# Minibinder design against Ancylostoma fatty-acid and retinol-binding protein 1

The target is fatty-acid and retinol-binding protein 1 from Ancylostoma.

Target sequence: MLEPLEAMPERLKTFLTGLSDQERAVMEEVFMKNLGKYKSYEEVKAAVEAKSPELAAKLYQPTSWLDEKAAALGPEARAYYNAMEERARRYQAYFYTGKRPTDAELKQSMVEDVNGYRALSAAGKADFQKQFPVLAKFLGSDEFYKEVQAWG

Starting binder sequence: SERDIDVFPVLVEDDPDDGTDYLIFNVNIHHPDGSETTTVVRVEIVDDDAHLYVYGDDDDDKKIAELVVKFVSILLSVSDEASIFELLFFFSR

The two are predicted to dock like this:
Amino acid sequence: MLEPLEAMPERLKTFLTGLSDQERAVMEEVFMKNLGKYKSYEEVKAAVEAKSPELAAKLYQPTSWLDEKAAALGPEARAYYNAMEERARRYQAYFYTGKRPTDAELKQSMVEDVNGYRALSAAGKADFQKQFPVLAKFLGSDEFYKEVQAWG
Amino acid sequence: SERDIDVFPVLVEDDPDDGTDYLIFNVNIHHPDGSETTTVVRVEIVDDDAHLYVYGDDDDDKKIAELVVKFVSILLSVSDEASIFELLFFFSR
């Protein structure tokens, strides 16, 4: 199974070409025209559900392939993945509100991601690498670590 | 921070000989002096390695753009489908 970053172009293309004209119009209304008018992810989700239950079903699947990959992780690697996902979700909330994170907030998120990976045991790293080999190479790179630390 | 960084992901289909798609990011940096630069970053995956190709005129802007795109790639790697599709529509203006 391809890693998320590897699979992303095909998944995006499949999703976008599969939208009906009505579903595309709802995407444009909610995520382009009304961006910044929502206070939370839940408010955006409710707006999509009200406008197109069919689109909402496509977007807000109860199970995703990311959930399957995360479920395959042992406890140590899964705790790390969950922390990354939560930081990503917090960062994405800025887009709904029309705010942007500061440089310090960006750096702190990157620092937490690289330091968290480096703190995993050898078994934890191997576990994470099985599910996310490309991402693990980013996170484990000494060069990337140095670049993140030098930001500023 | 005094600079403002906008990242615009663009889906681009690869050369038709293998059908592989890739992502391109336009990174727009608004500097405190009022100038604005655009740097383009292309992300390709080859044999489980991500390769970033950075195109721009300013060396400092290229380093910033590369680092920001690595971060955005991490975010996209752990984001659900709704968040990914929202980012594409949000930044495709």

All structures and outcomes here are computed, not measured, and real binding may differ.

1. Our model suggests that S77H has no appreciable effect on recognition of the target. In the binder's first helix, serine rests against target L135, and the larger histidine keeps that contact while reaching target P4 and A7. The binder shifts, trading several contacts elsewhere, which may offset the added surface. The starting design remains the current lead.

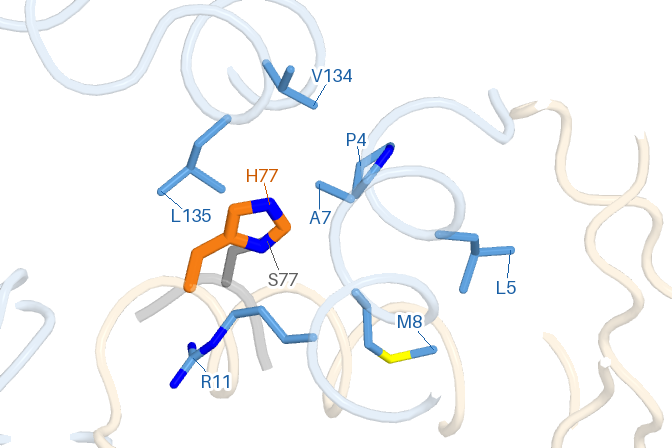
S77H near target P4, A7 and L135, with the old side chain in gray, the new one in orange and target residues in blue. Each close-up shows one of several predicted models, with close polar atoms joined by dashes; some don't hold up in repeat predictions, and the text doesn't count them.

2. Variant R3K+V78G is predicted to lower affinity sharply. Binder R3, in the N-terminal loop, forms a salt bridge with target D103, while V78 in the first helix lies against target Y81, M84 and E85. The mutant cannot be placed reliably, so its contacts are unknown. Lysine keeps the positive charge, whereas glycine removes a hydrophobic side chain and tends to loosen helices. V78G is thus the likelier cause, though neither substitution is tested alone. Both are dropped.

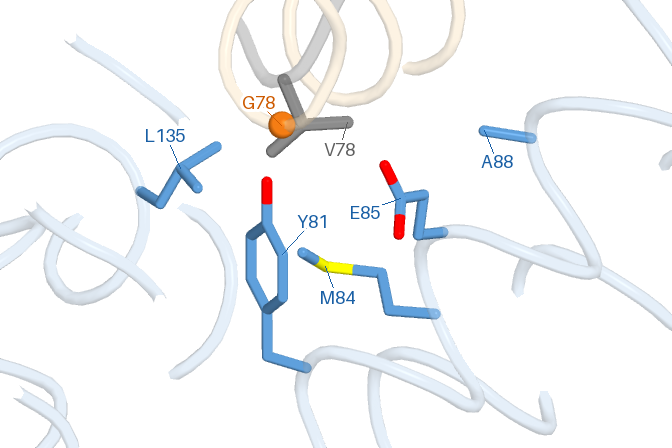
V78G beside target Y81, M84, E85, A88 and L135.

3. The modelled interface after L52I+L75F is plausibly as stable as before. On the binder's fourth strand, isoleucine settles against target F138, which leucine only grazes. In the first helix, L75 touches target A88 and Y91, but phenylalanine keeps only A88. These small gains and losses may cancel, and the current lead is unchanged.

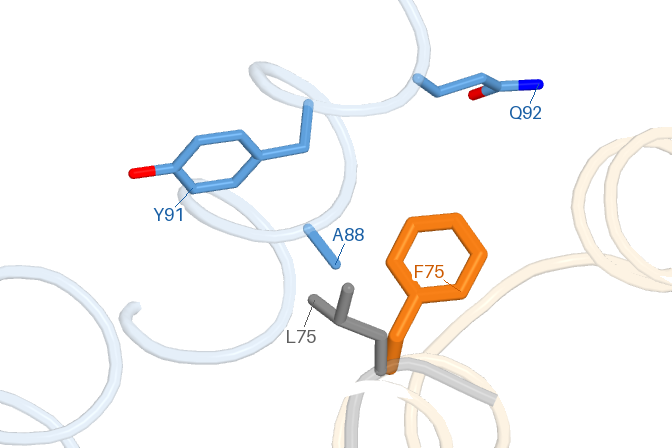
L75F with target A88, Y91 and Q92.

4. The predicted effect of D4E on binding is positive. Aspartate on the binder's first strand hardly reaches R100 in a target loop. Glutamate has the same charge and is one methylene longer, and it both lies along that arginine and forms a salt bridge with it. The extra reach probably explains the gain. This mutant becomes the current lead.

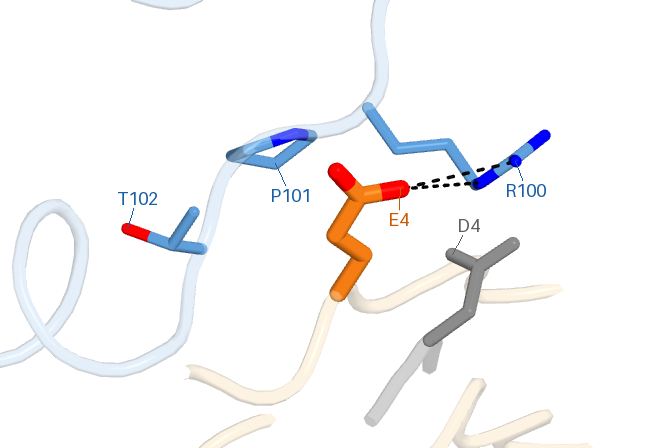
D4E next to target R100, P101 and T102.

5. Our model suggests that D49W enhances recognition of the target. Aspartate on the binder's fourth strand forms a salt bridge with target K137, and tryptophan packs against that lysine instead. A broad ring can cover the hydrocarbon part of a lysine, which may be worth more here than the ion pair. Binder S73 also picks up target M8. The current lead now carries D4E+D49W.

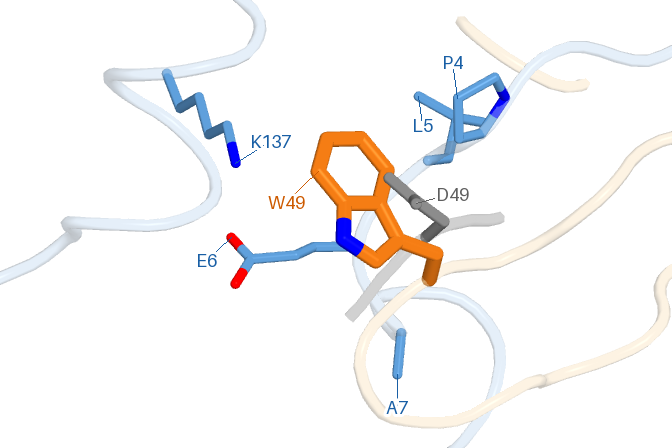
D49W near target P4, L5, E6, A7 and K137, with the old binder overlaid on the new pose.

6. Variant L11F+A82T is predicted to be affinity-lowering. On the binder's first strand, L11 contacts target L16 and T17, while phenylalanine finds no consistent partner. In the second helix, A82 sits against target L59 and Y60, but threonine leaves both and only brushes target Q92. Its branched side chain may fit poorly where alanine suffices. The salt bridge from binder D6 to target R100 also disappears. Either substitution could be responsible, and neither is kept.

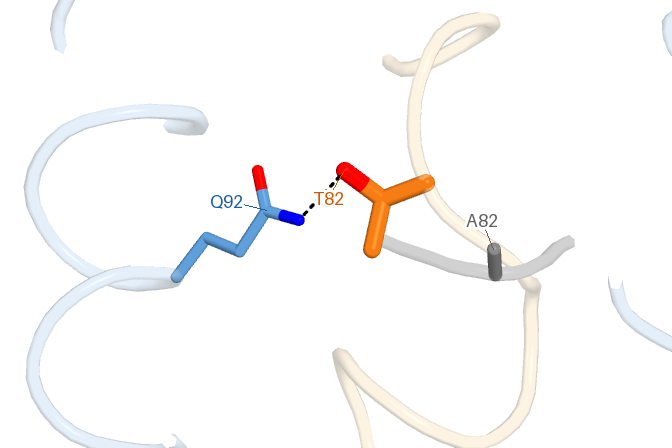
A82T and target Q92, with the old binder overlaid on the new pose.

7. The interface after L11Y+H51I is predicted to be about as stable as before. Tyrosine at binder position 11 loses target T17 and scarcely meets L16, while isoleucine on the fourth strand touches target L2 just as histidine does. New contacts from binder W49 and A50 to target E3 may compensate. Since an aromatic at position 11 is tolerated here, suspicion for the previous loss leans toward A82T, without proof. The current lead stands.

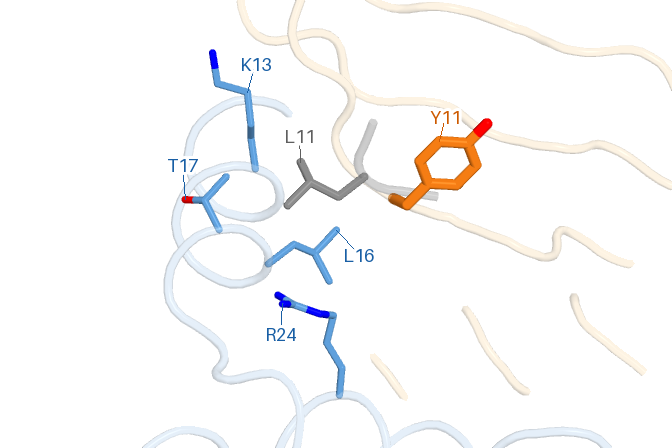
L11Y near target K13, L16, T17 and R24.

8. The computed effect of S73V on binding is negative. Serine in the binder's first helix lies against target M8, whereas valine meets target L5. Binder L23 and F25 both lose target L12, and binder L76 loses a backbone hydrogen bond to target R11. Despite some gains further along the interface, the branched side chain seems to disturb how this region seats. Serine stays.

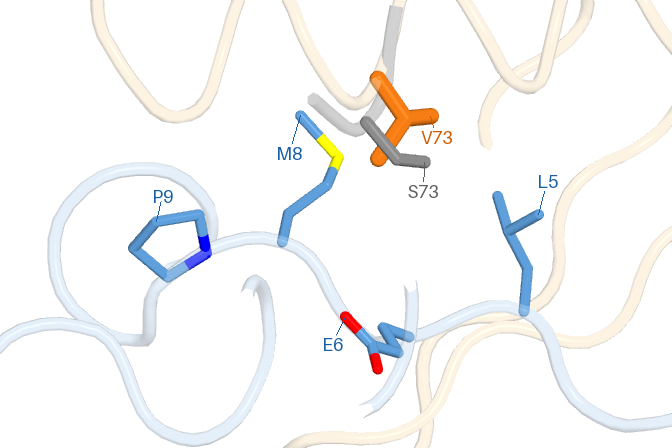
S73V among target L5, E6, M8 and P9.

9. Our model suggests that E86M leaves recognition of the target about the same. Glutamate in the binder's second helix contacts target F95 and Y96 and hydrogen-bonds to Y96. Methionine gives up that bond but adds target F31, L35 and Q92, a largely hydrophobic setting that suits it. The pose moves, however, and binder D6 loses its salt bridge to target R100. The exchange appears even, and E86 is retained.

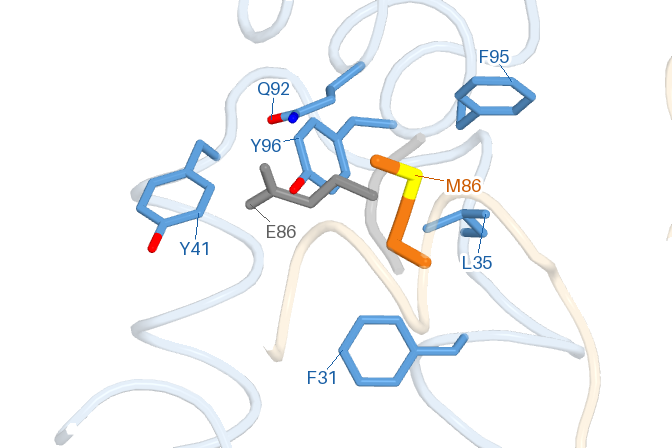
E86M with target F31, L35, Y41, Q92, F95 and Y96.

10. Variant L67M is predicted to preserve affinity. Leucine in the binder's first helix packs against E147 and W151 at the target's C-terminal end. Methionine keeps both and adds target V148. The site seems to accept either of these similarly sized hydrophobic residues, and the current lead keeps leucine.

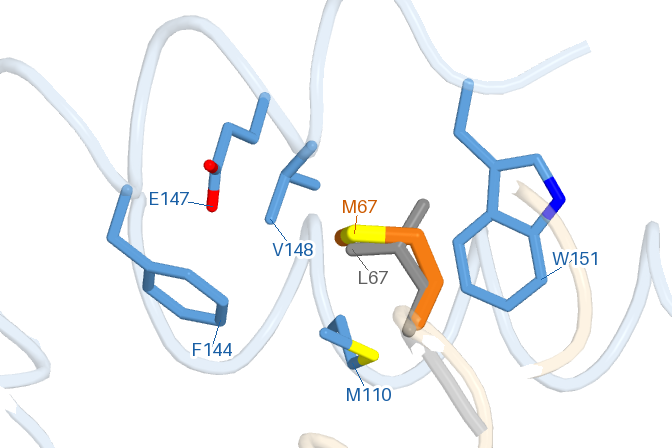
L67M near target M110, F144, E147, V148 and W151.

11. The modelled interface after I5W is plausibly less stable. Isoleucine on the binder's first strand makes a backbone hydrogen bond with target P101 and packs against target D103 and L106. Tryptophan keeps the backbone bond and L106, trades D103 for P101 and T102, and hydrogen-bonds to the T102 backbone. These contacts do not explain the loss, although a bulky ring may suit this strand less well than a compact branched residue. The mutant is set aside.

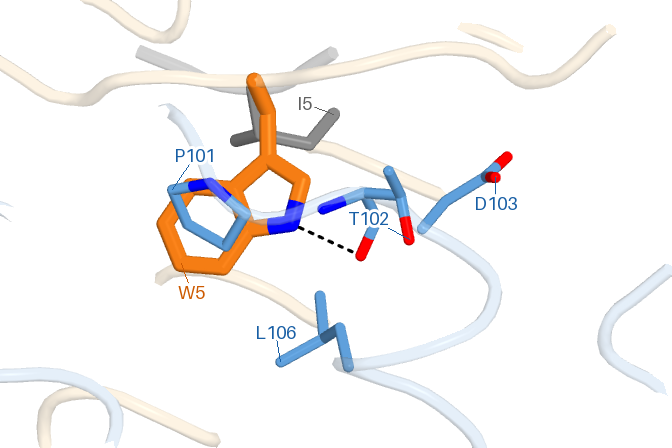
I5W beside target P101, T102, D103 and L106.

12. The expected effect of S1R+I5F on binding is negative. Neither serine nor arginine at the binder's N-terminus holds a lasting contact with the target. Phenylalanine at position 5 retains all of isoleucine's partners and adds target W151, so again the contacts offer no explanation. S1R cannot be excluded, but together with I5W the result suggests that aromatics are unfavorable at position 5. The current lead is unchanged.

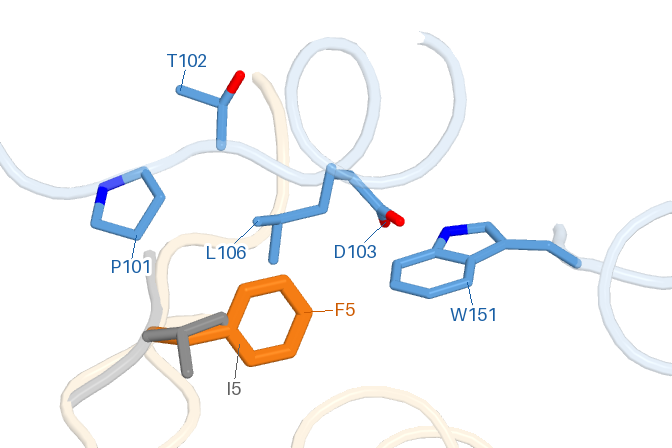
I5F with target P101, T102, D103, L106 and W151.

13. Our model suggests that F89M greatly hinders recognition of the target. In the binder's C-terminal loop, phenylalanine lies against target F31 and M32, while methionine keeps only F31. Farther away, binder L23 and F25 lose target L12, and binder S73 loses target M8. The rigid ring may anchor the tail, and with it the wider pose, in a way that a flexible chain cannot. F89 stays.

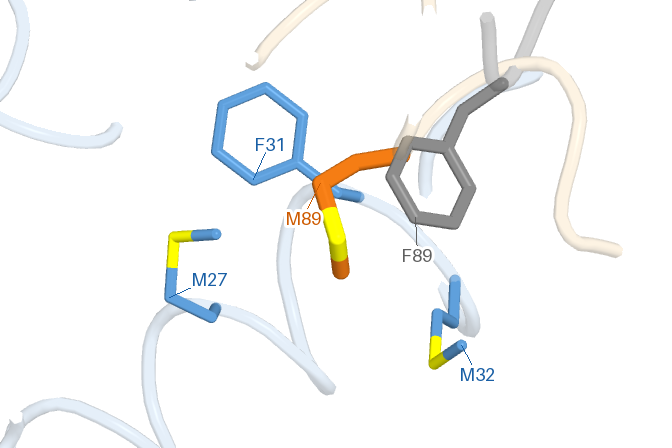
F89M near target M27, F31 and M32.

14. Variant P9A+E66R is predicted to be affinity-enhancing. On the binder's first strand, proline contacts target L12, which alanine only skims, although alanine restores a backbone NH and may relax the strand. In the first helix, E66 places a negative charge close to target E147. Arginine removes that likely repulsion while making little direct contact. Binder I64, L67 and F71 gain target W151, F144 and S109, respectively. The two effects cannot be separated, and both substitutions join D4E+D49W in the current lead.

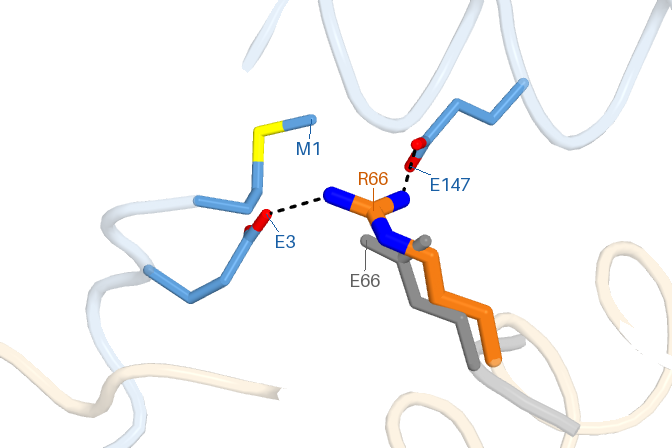
E66R with target M1, E3 and E147.

15. The interface after A82E is predicted to be much less stable. Glutamate in the binder's second helix keeps target L59 and forms a salt bridge with target R11, but loses alanine's contact with target Y60. The neighboring binder E81 comes away from target F15 and L59. New salt bridges elsewhere do not rescue the mutant. Consistent with the A82T mutant, this site appears to favor a small nonpolar side chain, and alanine is kept.

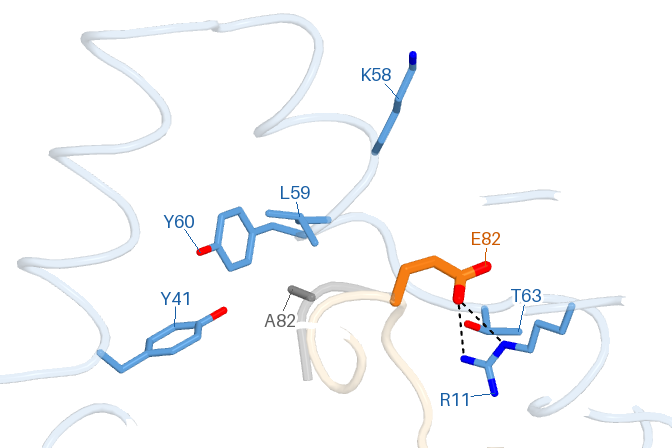
A82E among target R11, Y41, K58, L59, Y60 and T63.

16. The predicted effect of V12L on binding is neutral. Valine on the binder's first strand has no regular target partner, and leucine only just reaches target R24. Contacts elsewhere come and go, with binder E4 regaining its salt bridge to target R100 and binder E13 losing one to target R24. Position 12 is probably too peripheral for so mild a change to matter. The current lead stands.

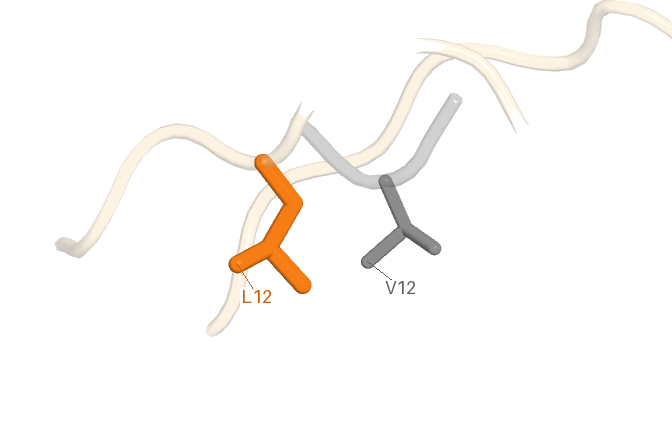
V12L, with no target residue near enough to be shown.

17. Our model suggests that E81I+E86M makes little difference to recognition of the target. Both positions lie in the binder's second helix. Isoleucine at 81 keeps glutamate's contacts with target F15 and L59 and adds target L12. Methionine at 86 keeps target Q92, F95 and Y96 and adds target Y41 and V44, but forfeits the hydrogen bond to Y96. Binder F71 and L75 meanwhile lose target S109 and Y91. As with E86M alone, extra hydrophobic contact brings no apparent net gain, and the pair is not adopted.

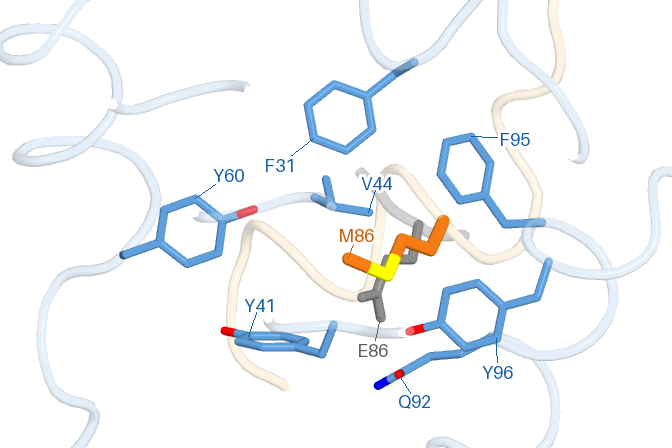
E86M with target F31, Y41, V44, Y60, Q92, F95 and Y96.

The best design overall is mutant 14, which carries D4E+P9A+D49W+E66R. It is predicted to bind far better than the starting design, with a confidently modelled interface. In this complex binder E4 lies against target R100 without the salt bridge, and W49 no longer shows a clear target contact, so the explanations for those two gains remain tentative.

Final binder sequence: SEREIDVFAVLVEDDPDDGTDYLIFNVNIHHPDGSETTTVVRVEIVDDWAHLYVYGDDDDDKKIARLVVKFVSILLSVSDEASIFELLFFFSR

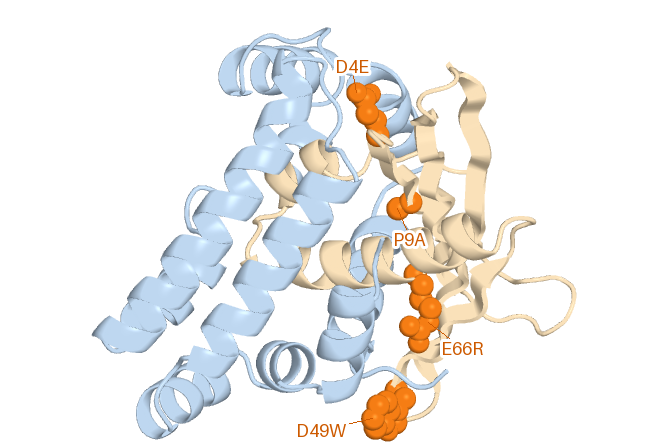
The whole final complex, with the target in pale blue, the binder in pale orange and the side chains that differ from the start as orange spheres.

The predictions favor a binder whose two helices and tail cover the target's hydrophobic surfaces. In the first helix, binder L67, F71, I74, L75 and V78 meet target residues including Y81, Y91, L106, L135, F144 and W151. Further along, binder F85 and F89 supply aromatic rings to the region around target F15, F31 and M32. Position 89 appears to need its ring, whereas methionine serves as well as the original residue at 67 and 86. Small side chains are preferred at 73 and 82, and isoleucine at 5, where the binder's backbone bonds to target P101.

Around this core, the predictions favor acidic residues at binder positions 4 and 6 facing target R100, with glutamate preferred at 4, and the lead retains R3 opposite target D103. They also favor tryptophan over aspartate at 49, and alanine at 9 combined with arginine in place of an acid at 66, near target E147. Changes to avoid are aromatics at 5, valine at 73, methionine at 89, glutamate and probably threonine at 82, and probably glycine at 78, even where a substitution offers a new contact or salt bridge.